# Side-chain swaps in a minibinder for a UvrD-like helicase domain

The starting design is a 69-residue minibinder with three helices, set against a UvrD-like helicase C-terminal domain-containing protein from Actinomycetes.

Target sequence: MLTHLGRPDGQVEELTRGYRVPAQVIDYAARLLPHITPELRRPASFRHSADALRLTRTTPEETIAATVTACATALAGEGSVGLTAVDGDIPELHRALSGSGFRHTVLGSNGASLQAERLTLTPVSLAKGLEFDIVLVVEPARIARAEHRGLQRLYVALTRAVSNLHVIHAHPLPELREREPATAP

Starting binder sequence: SKRAFIREILHIVNVLIRKAETEEDKNMLQAMFEAFKKDLSKAKSEKESEKVKKEWTYFFFYFIASHIF

Here is the predicted structure of the unmutated complex.
């Protein structure tokens, strides 16, 4: 936005007014940054303490059921809900949501861009630029491992939440693990 | 101190400028850094300073997801 001739104050103010991701969600996602870009370190001066983040640990066999339960919980509230998973898992999630009676849009399918339904099933590759009041991310480890830029995809997906982020995981992802206070080599 | 923190943010901004793919994003990062310094210089108490530092830190990290990645 800033050009050699521009007025940056108004453009920066417009951009900052649009920022709505909870600090706790950003703080959580920022754990990925040193693993994506080693030169980019999170300042250590801030901690999270809000109710914007929920983590659900499950087993591989129970992941779909846990996800359906999480969708029901999210839909019991208000606002838009985005369910994000690695692209390859979308068909199975679509079948499970349909089988459980959830009305939803599958982003990237015919007509999906209208977002008529509160619940949008989102392939991680299409998450950039979207936002939802509540975001559910299923199996971040599968997102991270699916491609070379998987951690970047995951960072984008985790930061689509305006109010709440719920992560459902069965497989470990060390890059998202809270580090010990001592500095890692 | 305010100076030490400004140096930390400048480092982040320089990394992001190198990764930004458009001149528009690079110019926005420069403008954001100047706005951050202005806001921090106006903080009159430690509480105000910490609020400014926190808000701008998270705003830069949000910018990564929206414009860099």
């Amino acid at each position: 936005m800033l050009t050699h001739l521009g007025r940056p104050d108004g453009q920066v103010e417009e951009l900052t007014r649009g920022y709505r991701v909870p600090a706790q969600v950003i703080d959580y996602a920022a754990r990925l940054l040193p693993h994506i870009t080693p030169e980019l370190r999170r300042p250590a001066s801030f901690r999270h303490s809000a109710d914007a983040l929920r983590l659900t640990r499950t087993t591989p066999e129970e992941t779909i059921a846990a996800t359906v339960t999480a969708c029901a919980t999210a839909l019991a509230g208000e606002g838009s809900v985005g369910l994000t998973a690695v692209d390859g898992d979308i068909p199975e999630l679509h079948r499970a949501l349909s089988g459980s009676g959830f009305r939803h849009t599958v982003l990237g399918s015919n007509g999906a861009s209208l977002q008529a339904e509160r619940l949008t099933l989102t392939p991680v590759s299409l998450a950039k630029g979207l936002e939802f009041d509540i975001v559910l991310v299923v199996e971040p480890a599968r997102i991270a491992r699916a491609e070379h830029r998987g951690l970047q995809r995951l960072y984008v997906a985790l930061t689509r939440a305006v109010s709440n982020l719920h992560v459902i995981h069965a497989h470990p992802l060390p890059e998202l693990r809270e580090r010990e206070p001592a500095t890692a080599p | 101190s305010k100076r030490a923190f400004i140096r930390e943010i400048l480092h982040i901004v320089n990394v992001l400028i190198r990764k930004a793919e458009t001149e528009e994003d690079k110019n926005m990062l420069q403008a954001m850094f100047e706005a951050f310094k202005k806001d921090l210089s106006k903080a009159k108490s430690e509480k105000e300073s910490e609020k400014v530092k926190k808000e701008w830190t998270y705003f830069f990290f949000y910018f990564i997801a929206s414009h860099i990645f």

The binder's third helix lays a run of aromatic side chains across the target, and its terminal Phe69 rests near the target's Tyr155. The first helix lies along the target's loop from Thr37 to Phe46, while the second meets the stretch from Pro8 to Leu15.

All structures and changes in binding here are computed, and none is measured. Each round makes one swap in the best design so far and compares the result with that design.

1. What does Ala65Gly do in the binder's third helix? The design ranks about the same, so alanine stays. Its methyl group packs against the target's Tyr155, whereas glycine makes a backbone hydrogen bond to the target's Arg160, and the binder's Tyr62 gains one to the target's Glu131. These gains may offset the lost packing.

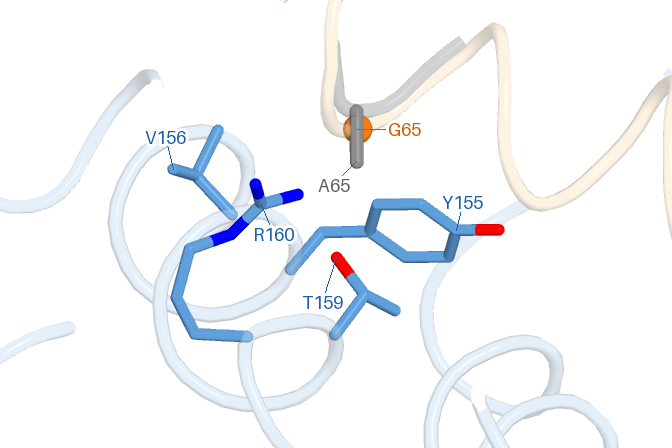
Ala65Gly beside the target's Tyr155 and Arg160, with the old side chain gray, the new one orange and target residues blue. Only one of the repeated predictions is pictured each time, with dashes for its possible hydrogen bonds; a bond that most other predictions lack is treated as absent in the text.

2. How does Met28Leu fare in the second helix? Predicted affinity is higher, and the swap is kept. Methionine touches the target's Gln11, Val12 and Leu15, and leucine only Gln11. The benefit may be indirect: the less flexible leucine could seat the binder differently, as its Tyr58 now hydrogen-bonds to the target's His48 and its Tyr62 to the backbone of the target's Gly18.

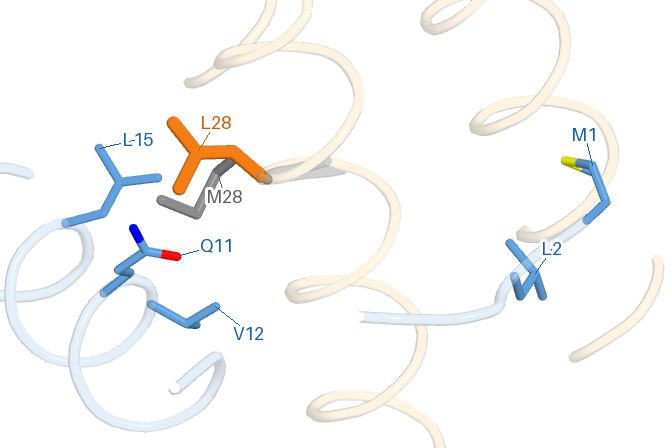
Met28Leu with the target's Gln11, Val12 and Leu15.

3. What happens with Phe69Leu, in the binder's tail? It ranks far worse. Phenylalanine nestles among the target's Leu33, Ile36, Gln152 and Tyr155, with a backbone hydrogen bond to Lys128. The leucine version cannot be placed reliably, which suggests that being hydrophobic is not enough here.

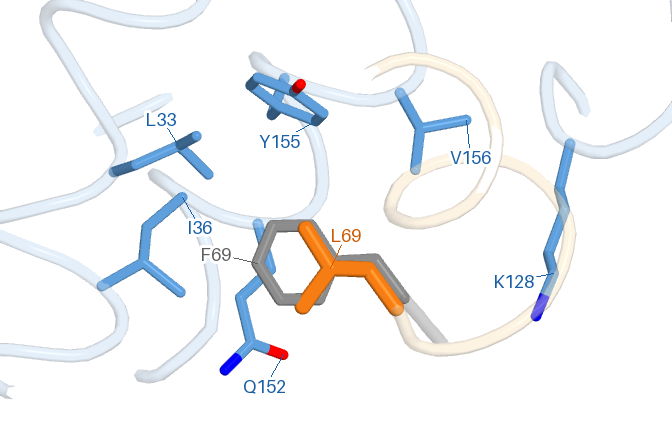
Phe69Leu among the target's Leu33, Ile36, Gln152 and Tyr155.

4. And Lys54Ile, in the third helix? This design is expected to be a weaker binder. Both side chains lie against the target's Phe46, but only lysine can hydrogen-bond to the backbone of the target's Arg47. The binder's Tyr58 also loses its hold on the target's Asp27 and Phe46, so lysine may help organize this corner.

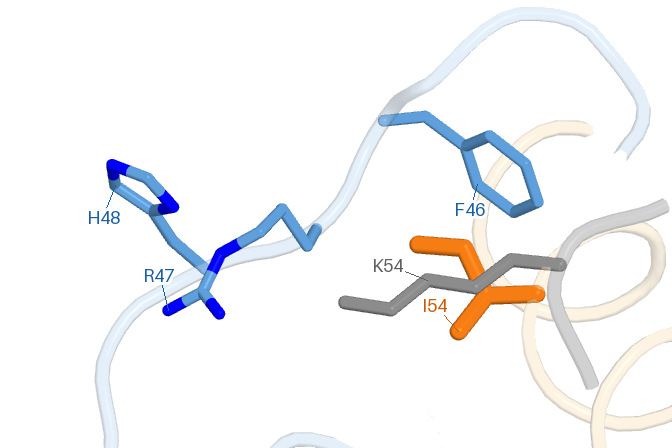
Lys54Ile near the target's Phe46, Arg47 and His48.

5. Where does Phe63Met, farther along that helix, leave the design? Predicted affinity is lower. The ring rests on the target's Leu15, which methionine only grazes. A broad, rigid side chain probably covers this hydrophobic spot better.

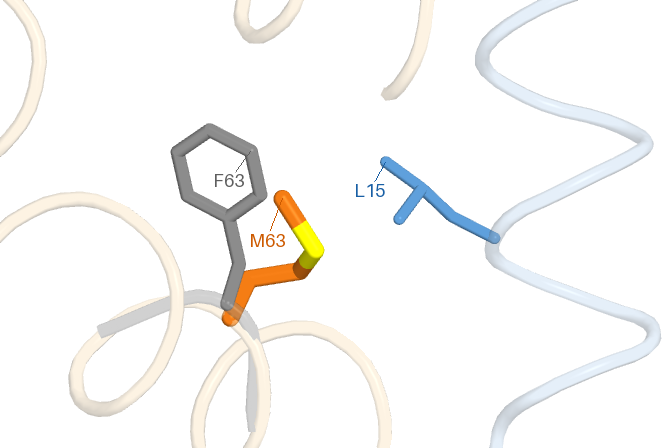
Phe63Met beside the target's Leu15.

6. What comes of Ser66Asp, near the end of the third helix? The design ranks worse. Serine only brushes the target's Lys128, while aspartate forms a salt bridge with its Arg160. However, the binder's Tyr62 loses its bond to the target's Gly18, and the new ion pair may not repay the cost of pulling water away from a charge.

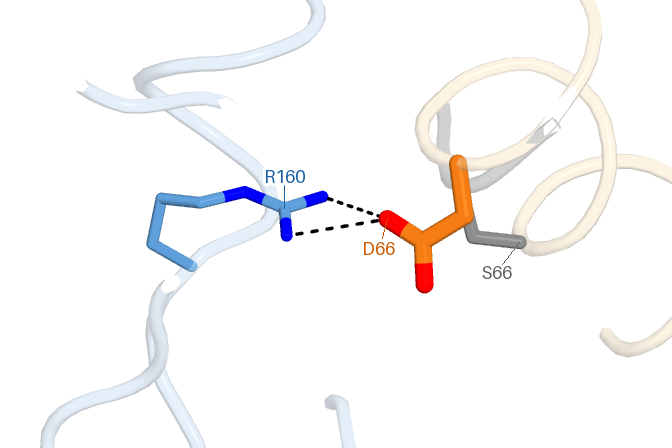
Ser66Asp beside the target's Arg160.

7. How about Phe69Met in the tail? The result is expected to be a far weaker binder. As with leucine, the ring's contacts around the target's Ile36 and Tyr155 give way to an uncertain placement. A flexible chain seems a poor substitute for a flat ring.

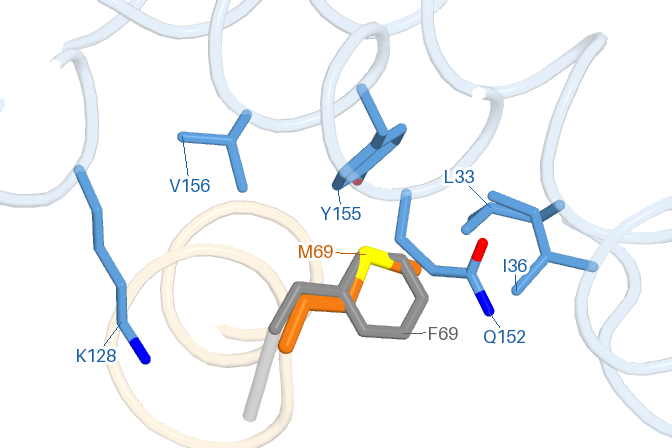
Phe69Met among the target's Leu33, Ile36 and Tyr155.

8. What does Tyr58Asp do in the middle of the third helix? It ranks worse. Tyrosine spans the target's Ala23, Ile26, Asp27, Phe46 and His48, hydrogen-bonding to Asp27 and His48. Aspartate keeps Ala23 and Ile26 and pairs with the target's Arg42, but that salt bridge apparently cannot replace the ring's reach.

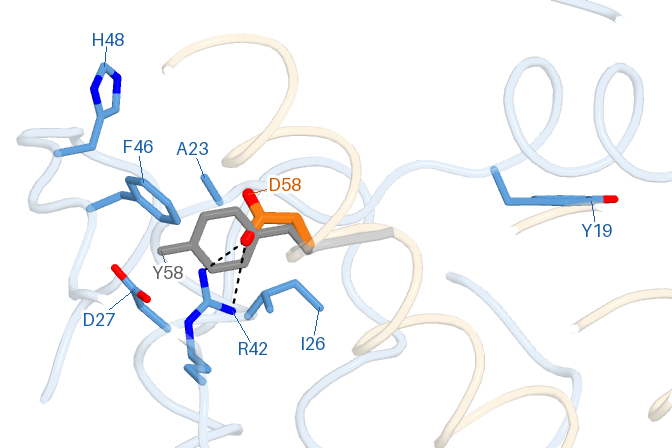
Tyr58Asp with the target's Ile26, Asp27, Arg42 and Phe46.

9. What about its neighbor, with Phe59His? Predicted affinity is essentially unchanged, and phenylalanine stays. Histidine gives up the target's Leu15 but still lies against Thr16 and Tyr19. This site seems to tolerate a smaller, more polar ring.

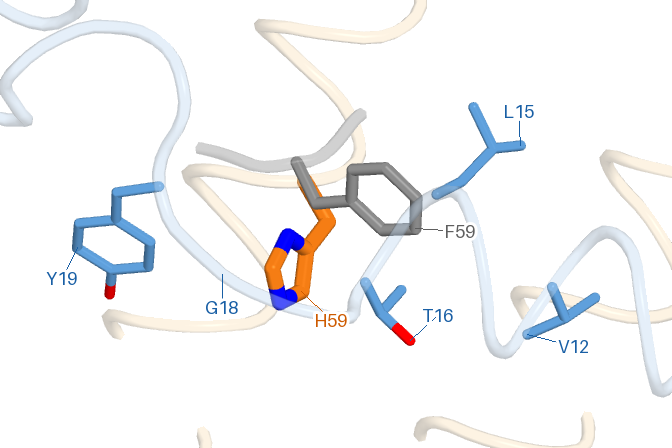
Phe59His near the target's Leu15, Thr16 and Tyr19.

10. How does the first helix respond to Arg18Phe? The design ranks far worse. Arginine makes only glancing contact with the target's Glu39, and phenylalanine finds no lasting partner. Losing a positive charge near an acid and exposing a greasy ring may both hurt, though the contacts do not explain so large a drop.

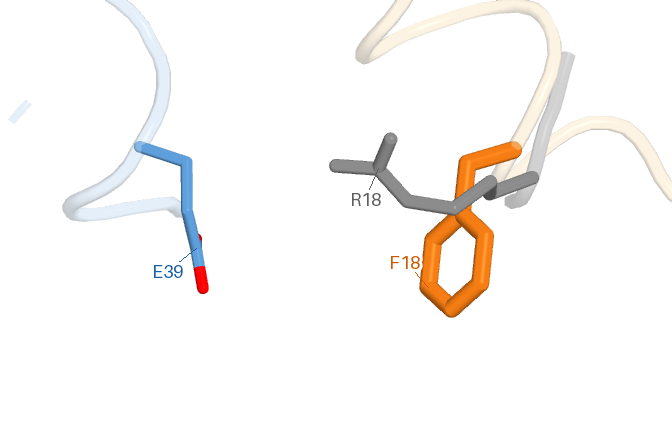
Arg18Phe near the target's Glu39.

11. What does Phe69Tyr bring to the tail? Predicted affinity is lower. Tyrosine keeps phenylalanine's contacts and adds a hydrogen bond to the target's Thr37, while the binder's Tyr62 lets go of the target's Gly18. The ring probably preserves the fit, but accommodating its hydroxyl may shift the binder.

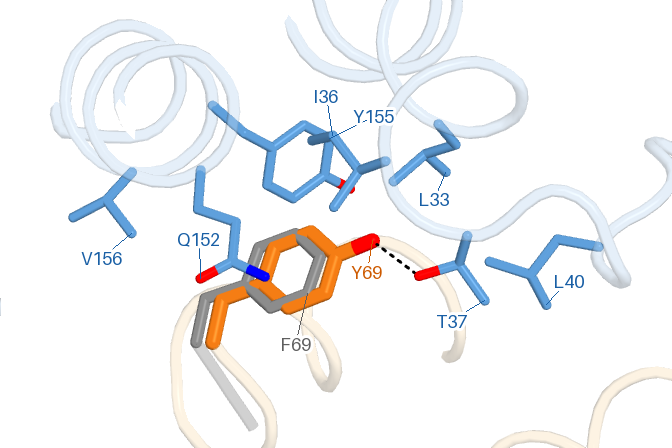
Phe69Tyr with the target's Ile36, Thr37 and Tyr155.

12. How does Ser66Asn play out in the third helix? It is expected to be a stronger binder, and it becomes the best design so far. Where serine hardly reaches the target, asparagine hydrogen-bonds to the target's Arg160, and the binder's Leu28 picks up the target's Leu15. Unlike aspartate, the neutral amide leaves Tyr62's bond to Gly18 intact, so it may engage the arginine at less cost.

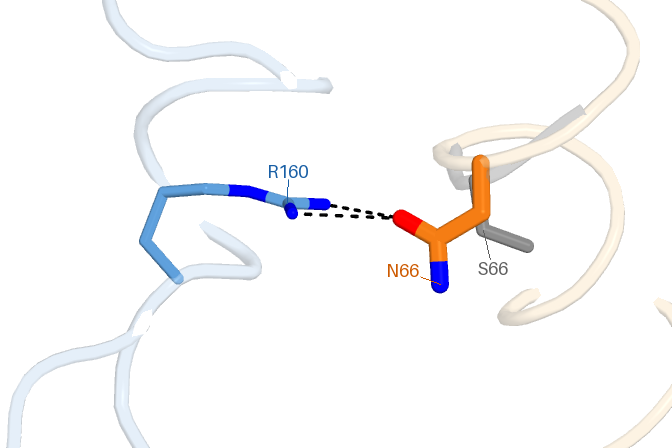
Ser66Asn beside the target's Arg160.

13. What follows from His11Asn in the first helix? The ranking hardly moves, and histidine is retained. Its hydrogen bond to the backbone of the target's Glu39 disappears, and asparagine makes no stable contact instead. That bond probably contributes little.

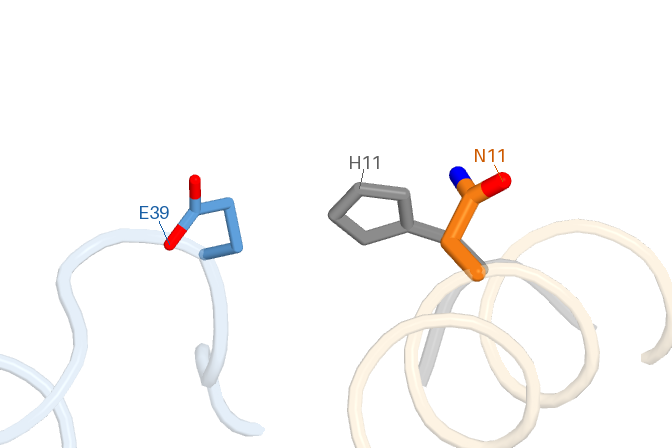
His11Asn near the target's Glu39.

14. What does Phe61Tyr do in the third helix? It ranks better and is carried forward. The ring stays against the target's Ile26, Ala30 and Leu33, keeps its backbone bond to Tyr155, and trades Arg42 for Pro43. Tyrosine adds a hydrogen bond to the backbone of the target's Ala44, and the binder's Tyr58 gains one to the backbone of the target's Phe46. The hydroxyl seems to secure this loop while the ring keeps its place.

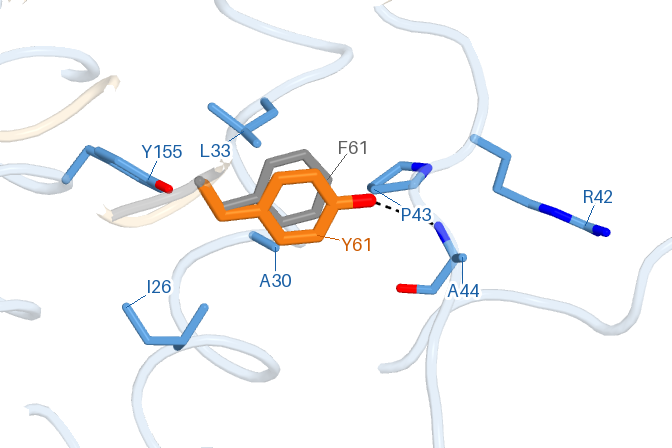
Phe61Tyr with the target's Ile26, Leu33, Pro43 and Ala44.

15. How does Ala35Ser fare in the second helix? Predicted affinity is lower. Alanine sits against the target's Pro8, whereas serine only skims Asp9 and Val12. A methyl group likely suits the nonpolar proline ring better than a hydroxyl does.

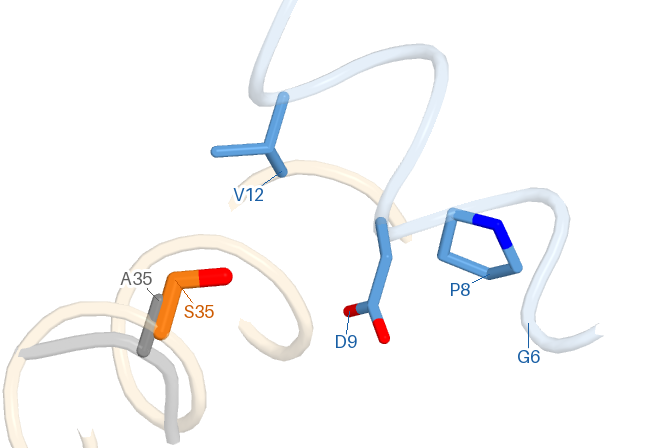
Ala35Ser near the target's Pro8, Asp9 and Val12.

16. What does Tyr58Asp do with Asn66 and Tyr61 in place? It ranks far worse. Aspartate again pairs with the target's Arg42, but loses tyrosine's hydrogen bonds to the target's Asp27 and Phe46 and puts a negative charge close to Asp27. That repulsion probably compounds the lost ring packing.

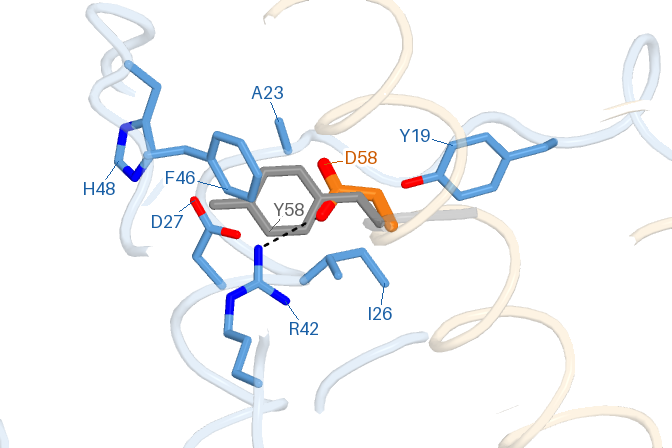
Tyr58Asp with the target's Tyr19, Ile26, Asp27 and Arg42.

17. And Phe69Gln in the tail? Predicted affinity is far lower. Glutamine abandons the ring's site among the target's Leu33, Ile36, Gln152 and Tyr155, making only faint contact with Lys128 and Arg149. A polar, flexible side chain appears ill suited to this largely hydrophobic pocket.

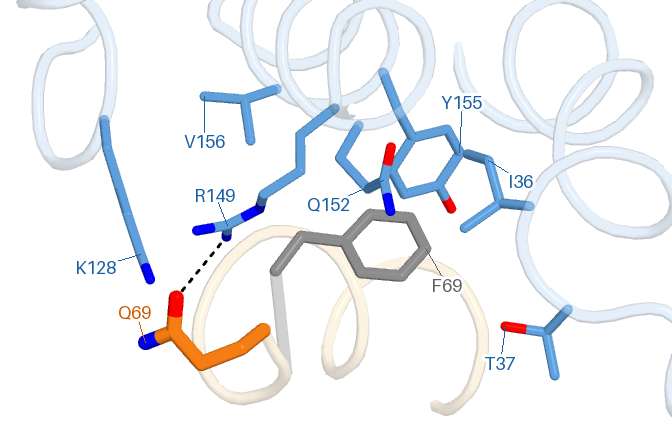
Phe69Gln near the target's Ile36, Lys128, Arg149 and Tyr155.

18. What does Ala65Gly do in the third helix as it now stands? The design is expected to be a far weaker binder. As in round 1, packing on the target's Tyr155 is exchanged for a backbone bond to its Arg160, but now the binder's Tyr58 also loses its bond to the target's Phe46. Glycine may loosen a helix that has come to fit more closely, although the contacts only partly explain the difference.

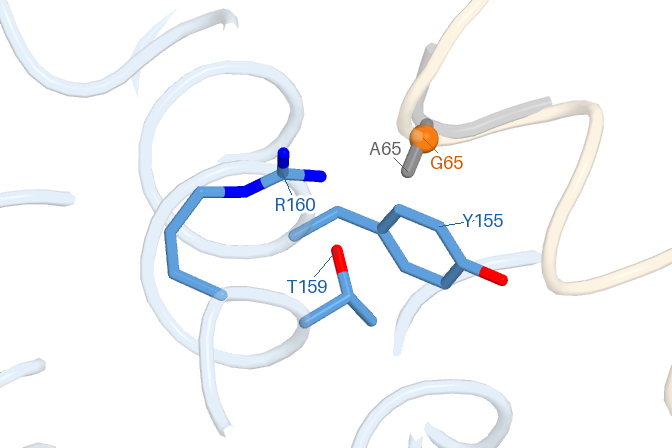
Ala65Gly beside the target's Tyr155, Thr159 and Arg160.

The best design overall carries Met28Leu/Phe61Tyr/Ser66Asn. It ranks far better than the start, and its interface is predicted with confidence.

Final binder sequence: SKRAFIREILHIVNVLIRKAETEEDKNLLQAMFEAFKKDLSKAKSEKESEKVKKEWTYFFYYFIANHIF

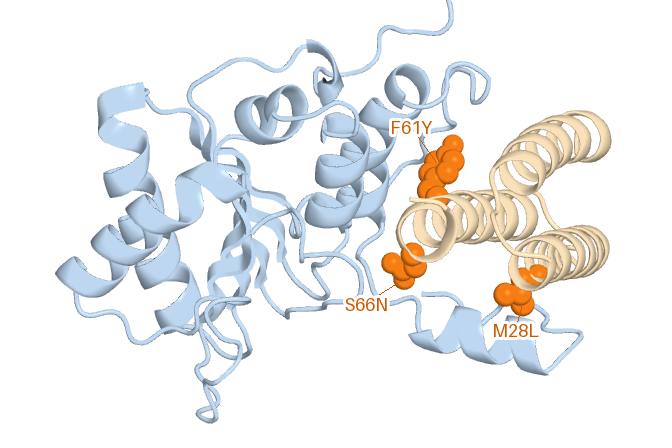
The whole final complex, with the target pale blue, the binder pale orange and the side chains that differ from the start as orange spheres.

The predictions favor an interface carried by the binder's third helix and tail. Position 69 wants phenylalanine for the pocket by the target's Ile36 and Tyr155. Positions 58 and 61 favor tyrosines, which both pack and hydrogen-bond, while position 63 favors a ring against the target's Leu15. Around these, the preferences are Lys54 for the backbone of the target's Arg47, a neutral amide at 66 for its Arg160, leucine at 28, and alanines at 35 and 65. Binder positions 11 and 59 look more forgiving.

The predictions argue against non-aromatic residues at 69, aspartate at 58 or 66, phenylalanine in place of the binder's Arg18, and glycine at 65 in the improved design. A new salt bridge or hydrogen bond is not enough by itself: on this target, added polar contacts are favored when the aromatic packing and the surrounding hydrogen bonds stay in place.